Q: What surface does the binder cover?

A: A patch on an RQC domain-containing protein from an Erysipelotrichia bacterium, made of a loop near the N-terminus and nearby helices rich in lysine, arginine and aromatic residues. All structures and binding outcomes here are computed predictions, not laboratory measurements.

Q: The target sequence is: MNRQNKTFTFNSGYFKILHVVDNLNQNGDYPLPQGVYKILKGIVDEETKKYQDLETFGCLISYSSKKVSRYVTMLIRHEYLKKIYDPNTDDLYLQITPIGSRILNKYLKNRRSTFQKKNILKKKTIVHLSNE

The starting design, a 94-residue minibinder, is: NKLKELLKLSKEFLKVLELNKKTNNYKALKEEVENFLEEIEPYVDDQEEFEDLYMFVSQAFEAYDKGEKNYEEAVDLLESIFENFMDMFEDDDD

Co-folded model of the target and the binder:
């Protein structure tokens, strides 16, 4: 009944894509969706080898290029990414928006706080092992 | 099979959320969602994906607690979170 009024929400895949674009943009690179796909898949070539140390390198190996493209389209539609035109290549390259940057930074900050649940579970496990 | 069970449980839980939208009982809603997260955790192979799901759910609860979303809006947000979580596991054409 209320599904047709659903707003966009994030999942881990959206944030991983956004994070890859941001990392590349900070290095002066503006990728095509295929470039994002290669990073997520962990494909090593001349273009990607400098990014092998990224936390996100190889982090979504199960995603097809079609799914990555669909997620990129959603991020553009909701203004977390934008396309920039390069007349030399006649292609549209990806850039993170100020809104996209802010939500990514909030996610990454909160990701550290979410380790509180993980640390609580590990703390309970450690306590049990300590009582042995 | 693990994935099939995760998706089946999640689809059934969306029905639970829709029923809870009418109750306006936040304490019961929160308990139901927390119990569901515990139930599905063994079925999620990637711990980071489960931790993110937990974080997004926690953010939905915080939005209600802060008055940023009313009860029905919080339930709508939770439904969207679980729908997008299931979408992560949709098989493509690999």
């Amino acid at each position: 009944m209320n599904r047709q009024n659903k707003t966009f929400t994030f999942n881990s895949g959206y944030f991983k894509i956004l994070h890859v674009v941001d990392n590349l943009n900070q290095n002066g690179d503006y990728p095509l969706p295929q470039g994002v796909y290669k990073i997520l898949k962990g494909i090593v070539d001349e273009e990607t080898k400098k990014y092998q140390d990224l936390e996100t390198f190889g982090c979504l190996i199960s995603y097809s290029s079609k799914k990555v493209s669909r997620y990129v389209t959603m991020l553009i539609r909701h203004e977390y990414l934008k396309k920039i035109y390069d007349p030399n290549t006649d292609d549209l390259y990806l850039q993170i928006t100020p809104i996209g940057s802010r939500i990514l930074n909030k996610y990454l900050k909160n990701r550290r706080s979410t380790f509180q649940k993980k640390n609580i579970l590990k703390k309970k496990t450690i306590v049990h092992l300590s009582n042995e | 099979n693990k994935l099939k069970e995760l998706l089946k449980l999640s689809k059934e839980f969306l029905k639970v959320l829709e029923l809870n939208k009418k109750t306006n009982n936040y304490k019961a809603l929160k308990e139901e969602v927390e119990n569901f997260l515990e139930e599905i955790e063994p079925y999620v192979d990637d711990q980071e994906e489960f931790e993110d799901l937990y974080m997004f759910v926690s953010q939905a609860f915080e939005a209600y607690d802060k008055g940023e979303k009313n009860y029905e809006e919080a339930v709508d947000l939770l439904e969207s979170i679980f729908e997008n979580f299931m979408d992560m596991f949709e098989d493509d054409d690999d």

How do they meet?

A: The binder's third helix lies against target Phe15, Tyr107 and Arg111. Its fourth helix and tail reach target Thr9, Asn11, Lys67 and Arg70. Each trial changes one binder residue in the current lead, the best design so far.

Q: Binder Met88, in the fourth helix, packs against target Asn11 and Ser12, and its backbone hydrogen-bonds to Lys67. Does methionine 88 to glutamate help or hurt?

A: It is predicted to help, and becomes the current lead. Glu88 keeps those contacts and adds hydrogen bonds to target Tyr63 and the backbone of Gly13. The pose shifts, and binder Asp92 meets target Lys66. A carboxylate probably satisfies these hydrogen-bond donors better than methionine can.

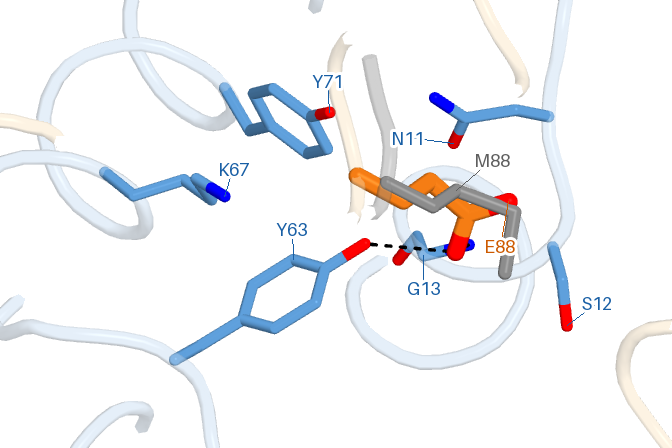
Methionine 88 to glutamate near target Asn11, Ser12, Gly13, Tyr63 and Lys67, with the old side chain gray, the new one orange and target residues blue. Throughout, dashed lines are the polar contacts of just the one model drawn; some don't hold up in repeat predictions, and the text doesn't count them.

Q: Consider asparagine 84 to serine, a turn earlier. Asn84 rests on target Thr9 and Asn11, hydrogen-bonding to Thr9's backbone and, through its own backbone, to Asn11. Does this raise, lower or preserve binding?

A: It raises predicted binding, so the current lead now carries Ser84 and Glu88. Serine keeps both hydrogen bonds and adds another to Asn11 as the pose shifts. A small polar side chain seems to fit this loop more closely.

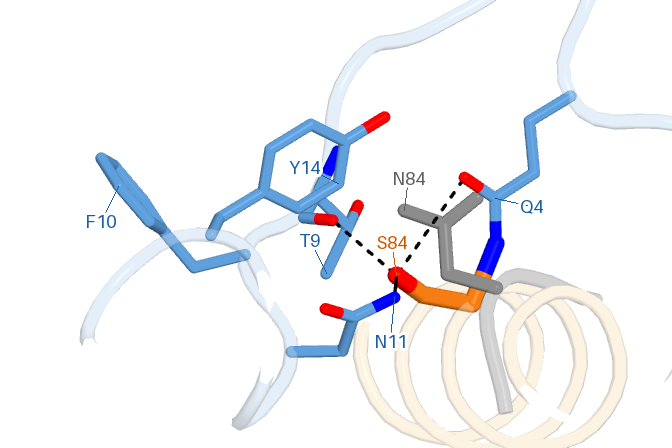
Asparagine 84 to serine beside target Thr9, Phe10 and Asn11.

Q: Binder Glu88 now hydrogen-bonds to target Tyr63 and the backbones of Ser12 and Gly13. Characterise the outcome of glutamate 88 to lysine.

A: Severely impaired binding, in the model. Lysine loses the bonds to Ser12 and Gly13 and brings positive charge near target Lys16. The pose moves, and binder Glu51 loses its salt bridge to target Arg111. The site appears to favor an acceptor and repel a cation. Glu88 stays.

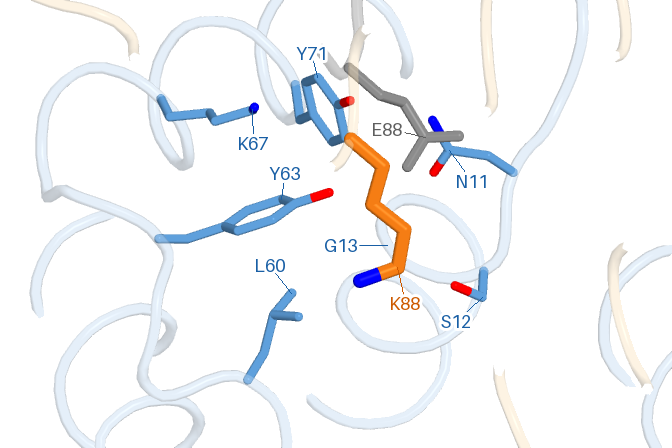
Glutamate 88 to lysine among target Asn11, Ser12, Gly13, Tyr63 and Lys67.

Q: Binder Phe56, in the third helix, packs against target Asn11, Phe15 and Tyr107. How would phenylalanine 56 to lysine change the interaction?

A: It would be expected to weaken it greatly. Lysine trades all that packing for a hydrogen bond to the backbone of target Phe10. The binder shifts, forming some new hydrogen bonds but losing the Glu51 salt bridge and Asp52's hold on target Ser12. A flexible, charged chain is probably a poor substitute for a ring among aromatics. Phe56 stays.

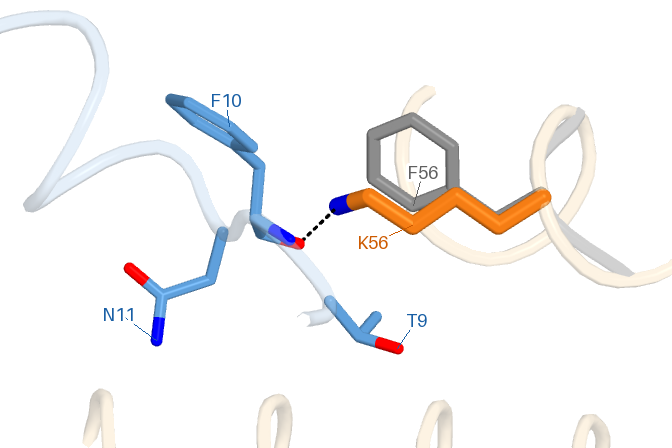
Phenylalanine 56 to lysine near target Thr9, Phe10 and Asn11, with the old binder laid onto the new pose.

Q: Its neighbor Met55 lies against target Tyr107, Asn110 and Arg111. Indicate whether methionine 55 to leucine raises, lowers or preserves binding.

A: It preserves predicted binding. Leucine covers the same residues, suggesting that either medium-sized hydrophobic side chain serves. As with any tie, the current lead stands.

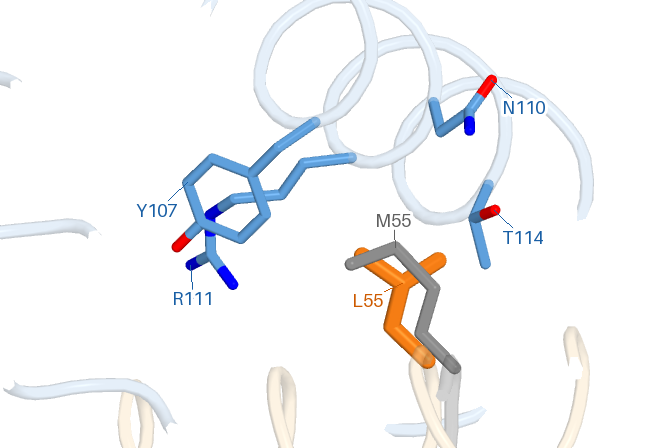
Methionine 55 to leucine beside target Tyr107, Asn110, Arg111 and Thr114.

Q: Asp91, in the binder's tail, has no steady target contact. Does aspartate 91 to proline help or hurt?

A: Neither, by the prediction. Proline makes no steady contact either, and the tail apparently accommodates its stiffer backbone.

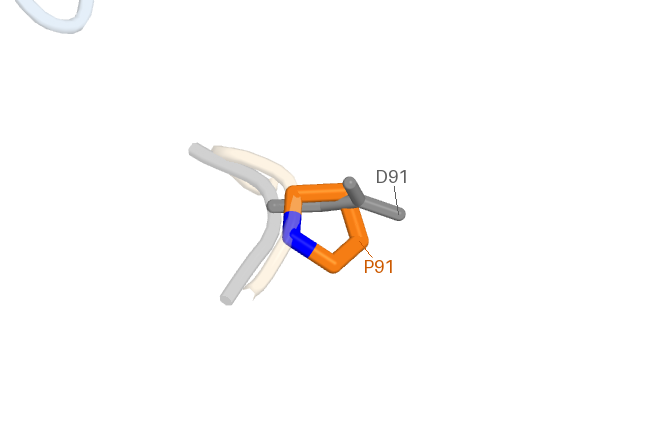
Aspartate 91 to proline, with no target residue close enough to draw.

Q: Consider glutamate 83 to aspartate in the fourth helix. Binder Glu83 pairs with target Lys6 in the starting design but has no steady partner in the current lead. What happens to binding?

A: It is predicted to hold level. The shorter acid also lacks a partner, so its length probably matters little.

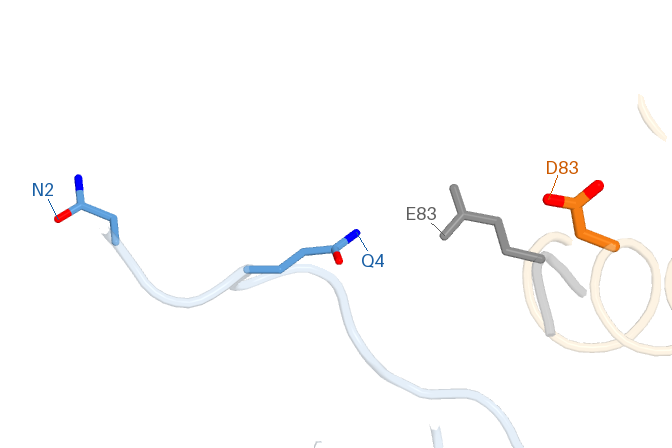
Glutamate 83 to aspartate near target Asn2 and Gln4.

Q: Binder Ser84 hydrogen-bonds to target Thr9 and Asn11. Characterise the outcome of serine 84 to arginine.

A: Heavily impaired predicted binding. The model cannot place this binder with confidence, so its contacts are unknown. Arginine may be too bulky where serine outdoes asparagine, and its charge may be unwelcome near target Arg70. Ser84 stays.

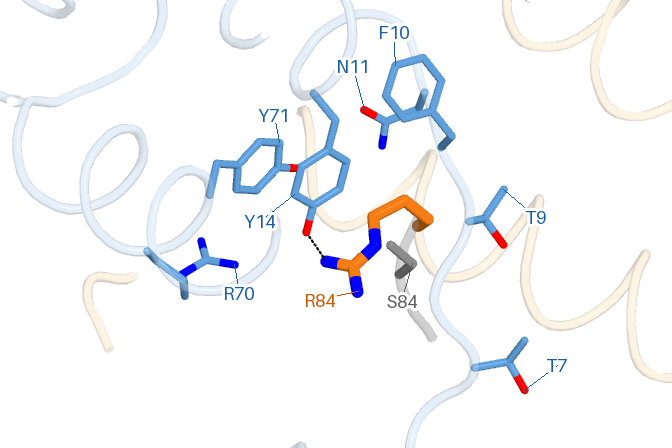
Serine 84 to arginine with target Thr9, Phe10, Asn11, Tyr14, Arg70 and Tyr71.

Q: Lys22, in the binder's first helix, has no lasting contact with the target. How would lysine 22 to threonine change the interaction?

A: It likely wouldn't, according to the model. Threonine also stays clear. Elsewhere, binder Glu88 gains packing on target Ser12 and binder Asp92 loses packing on Lys66, with no evident net effect.

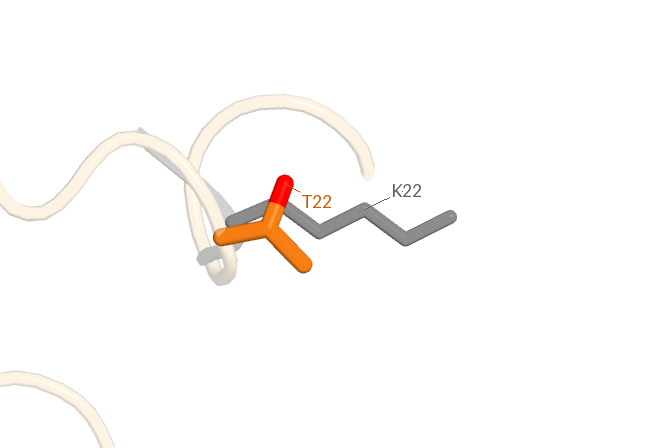
Lysine 22 to threonine, with the old binder laid onto the new pose and no target residue near enough to draw.

Q: Binder Glu51, in the third helix, forms a salt bridge with target Arg111. Indicate whether glutamate 51 to aspartate raises, lowers or preserves binding.

A: Computed binding is preserved. Aspartate pairs with target Lys118 instead. With several basic residues nearby, one salt bridge can apparently replace another.

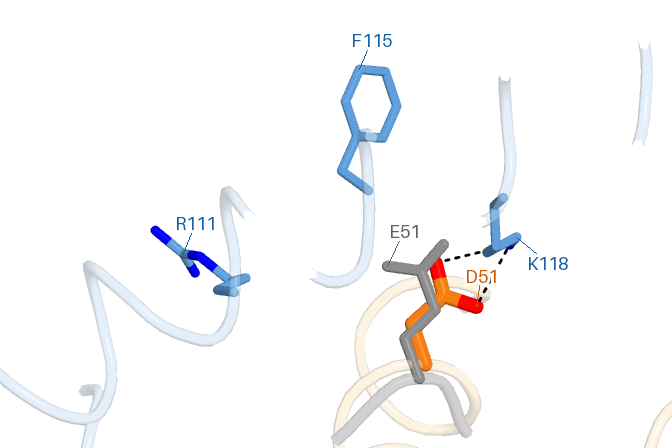
Glutamate 51 to aspartate near target Arg111, Phe115 and Lys118.

Q: In the current lead, tail residue Asp93 only grazes target Lys66. Does aspartate 93 to asparagine help or hurt?

A: Neither, in the prediction. Asparagine brushes Lys66 just as lightly, so the charge here probably contributes little.

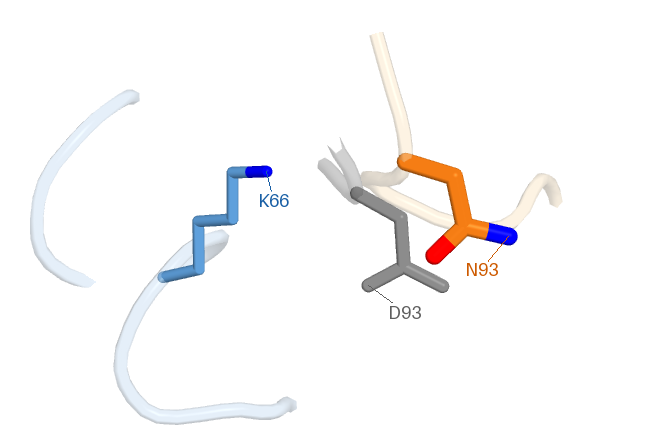
Aspartate 93 to asparagine near target Lys66.

Q: Consider glutamate 83 to isoleucine, again at that unpartnered binder position. Does it raise, lower or preserve binding?

A: It preserves modelled binding, although the pose shifts. Isoleucine finds no steady contact. With both acids and a hydrophobic residue faring alike, this position seems to lie outside the working interface.

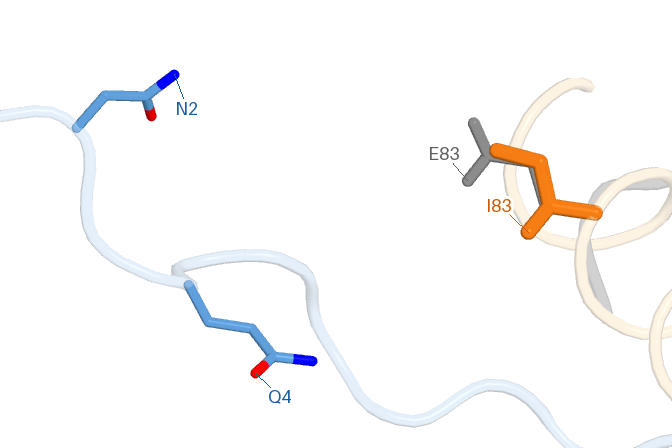
Glutamate 83 to isoleucine near target Asn2 and Gln4.

Q: Glu90, in the binder's tail, hydrogen-bonds through its backbone to target Lys67. Characterise the outcome of glutamate 90 to isoleucine.

A: Essentially unchanged predicted binding. Isoleucine keeps the bond, presumably because it needs only the main chain.

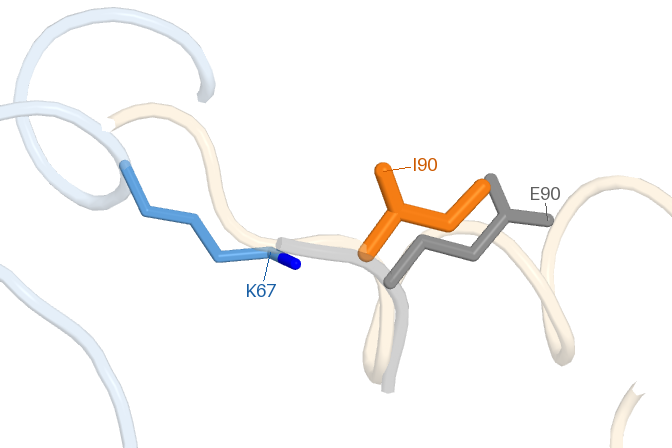
Glutamate 90 to isoleucine beside target Lys67.

Q: Binder Ile81, in the fourth helix, makes only glancing contact with target Thr9. How would isoleucine 81 to lysine change the interaction?

A: It would weaken it, the model predicts. Lysine's contact with Thr9 is equally faint, so local contacts don't explain the result. Elsewhere, binder Glu48 and Glu88 lose packing on target Arg111 and Tyr63 respectively. Isoleucine may help hold the binder's own helices in place. Ile81 stays.

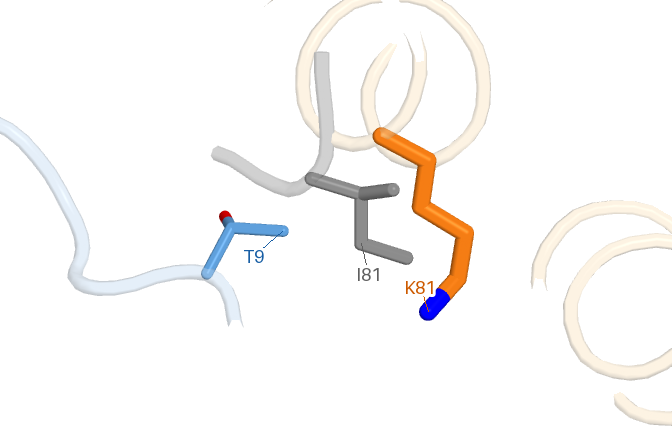
Isoleucine 81 to lysine near target Thr9.

Q: Binder Gln59, in the third helix, just reaches target Asn110. Indicate whether glutamine 59 to leucine raises, lowers or preserves binding.

A: Predicted binding stays about the same. Leucine remains at the fringe, probably burying too little surface to matter. Binder Glu48 gains packing on target Lys16 without clear benefit.

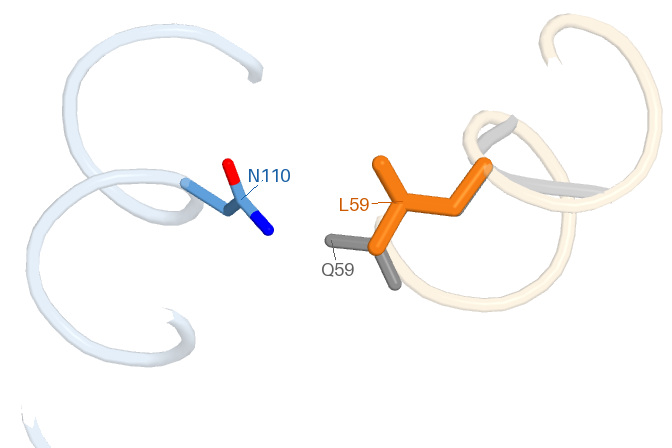
Glutamine 59 to leucine near target Asn110, with the old binder laid onto the new pose.

Q: Tail residue Asp92 packs against target Lys66 and Lys67, hydrogen-bonds to Lys67's backbone and forms a salt bridge with Arg70. Does aspartate 92 to glutamate help or hurt?

A: Neither, as modelled. Glutamate loses the hydrogen bond but keeps the packing and salt bridge, which suggests that either acid suits this basic patch.

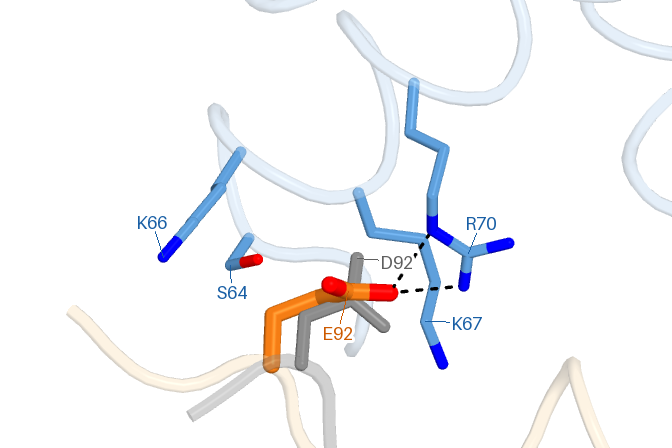
Aspartate 92 to glutamate among target Ser64, Lys66, Lys67 and Arg70.

Q: Which design is best overall?

A: The one combining methionine 88 to glutamate with asparagine 84 to serine. It is predicted to bind far better than the start, with a confidently modelled interface.

Its sequence is: NKLKELLKLSKEFLKVLELNKKTNNYKALKEEVENFLEEIEPYVDDQEEFEDLYMFVSQAFEAYDKGEKNYEEAVDLLESIFESFMDEFEDDDD

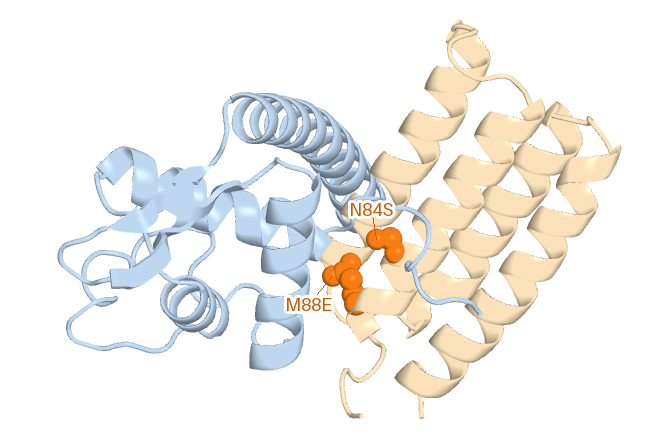
The final complex, with the target pale blue, the binder pale orange and side chains that differ from the start as orange spheres.

Q: What does this target want from a binder?

A: The predictions favor a small polar residue at binder position 84, against target Thr9 and Asn11, and glutamate at 88, accepting hydrogen bonds from target Ser12, Gly13 and Tyr63. They favor phenylalanine at 56 against target Phe15 and Tyr107, with methionine or leucine at 55.

Acidic residues line the rest. Binder Glu48, Glu51 and Asp52 pair with target Arg111, and binder Asp87 and Asp92 with target Arg70. Either acid serves at 51 and 92, while 48, 52 and 87 are untested. Positions 22, 59, 83, 90, 91 and 93 tolerate the changes tried.

The predictions argue against lysine at 56 or 88, arginine at 84, and lysine in place of Ile81, even though that residue hardly meets the target.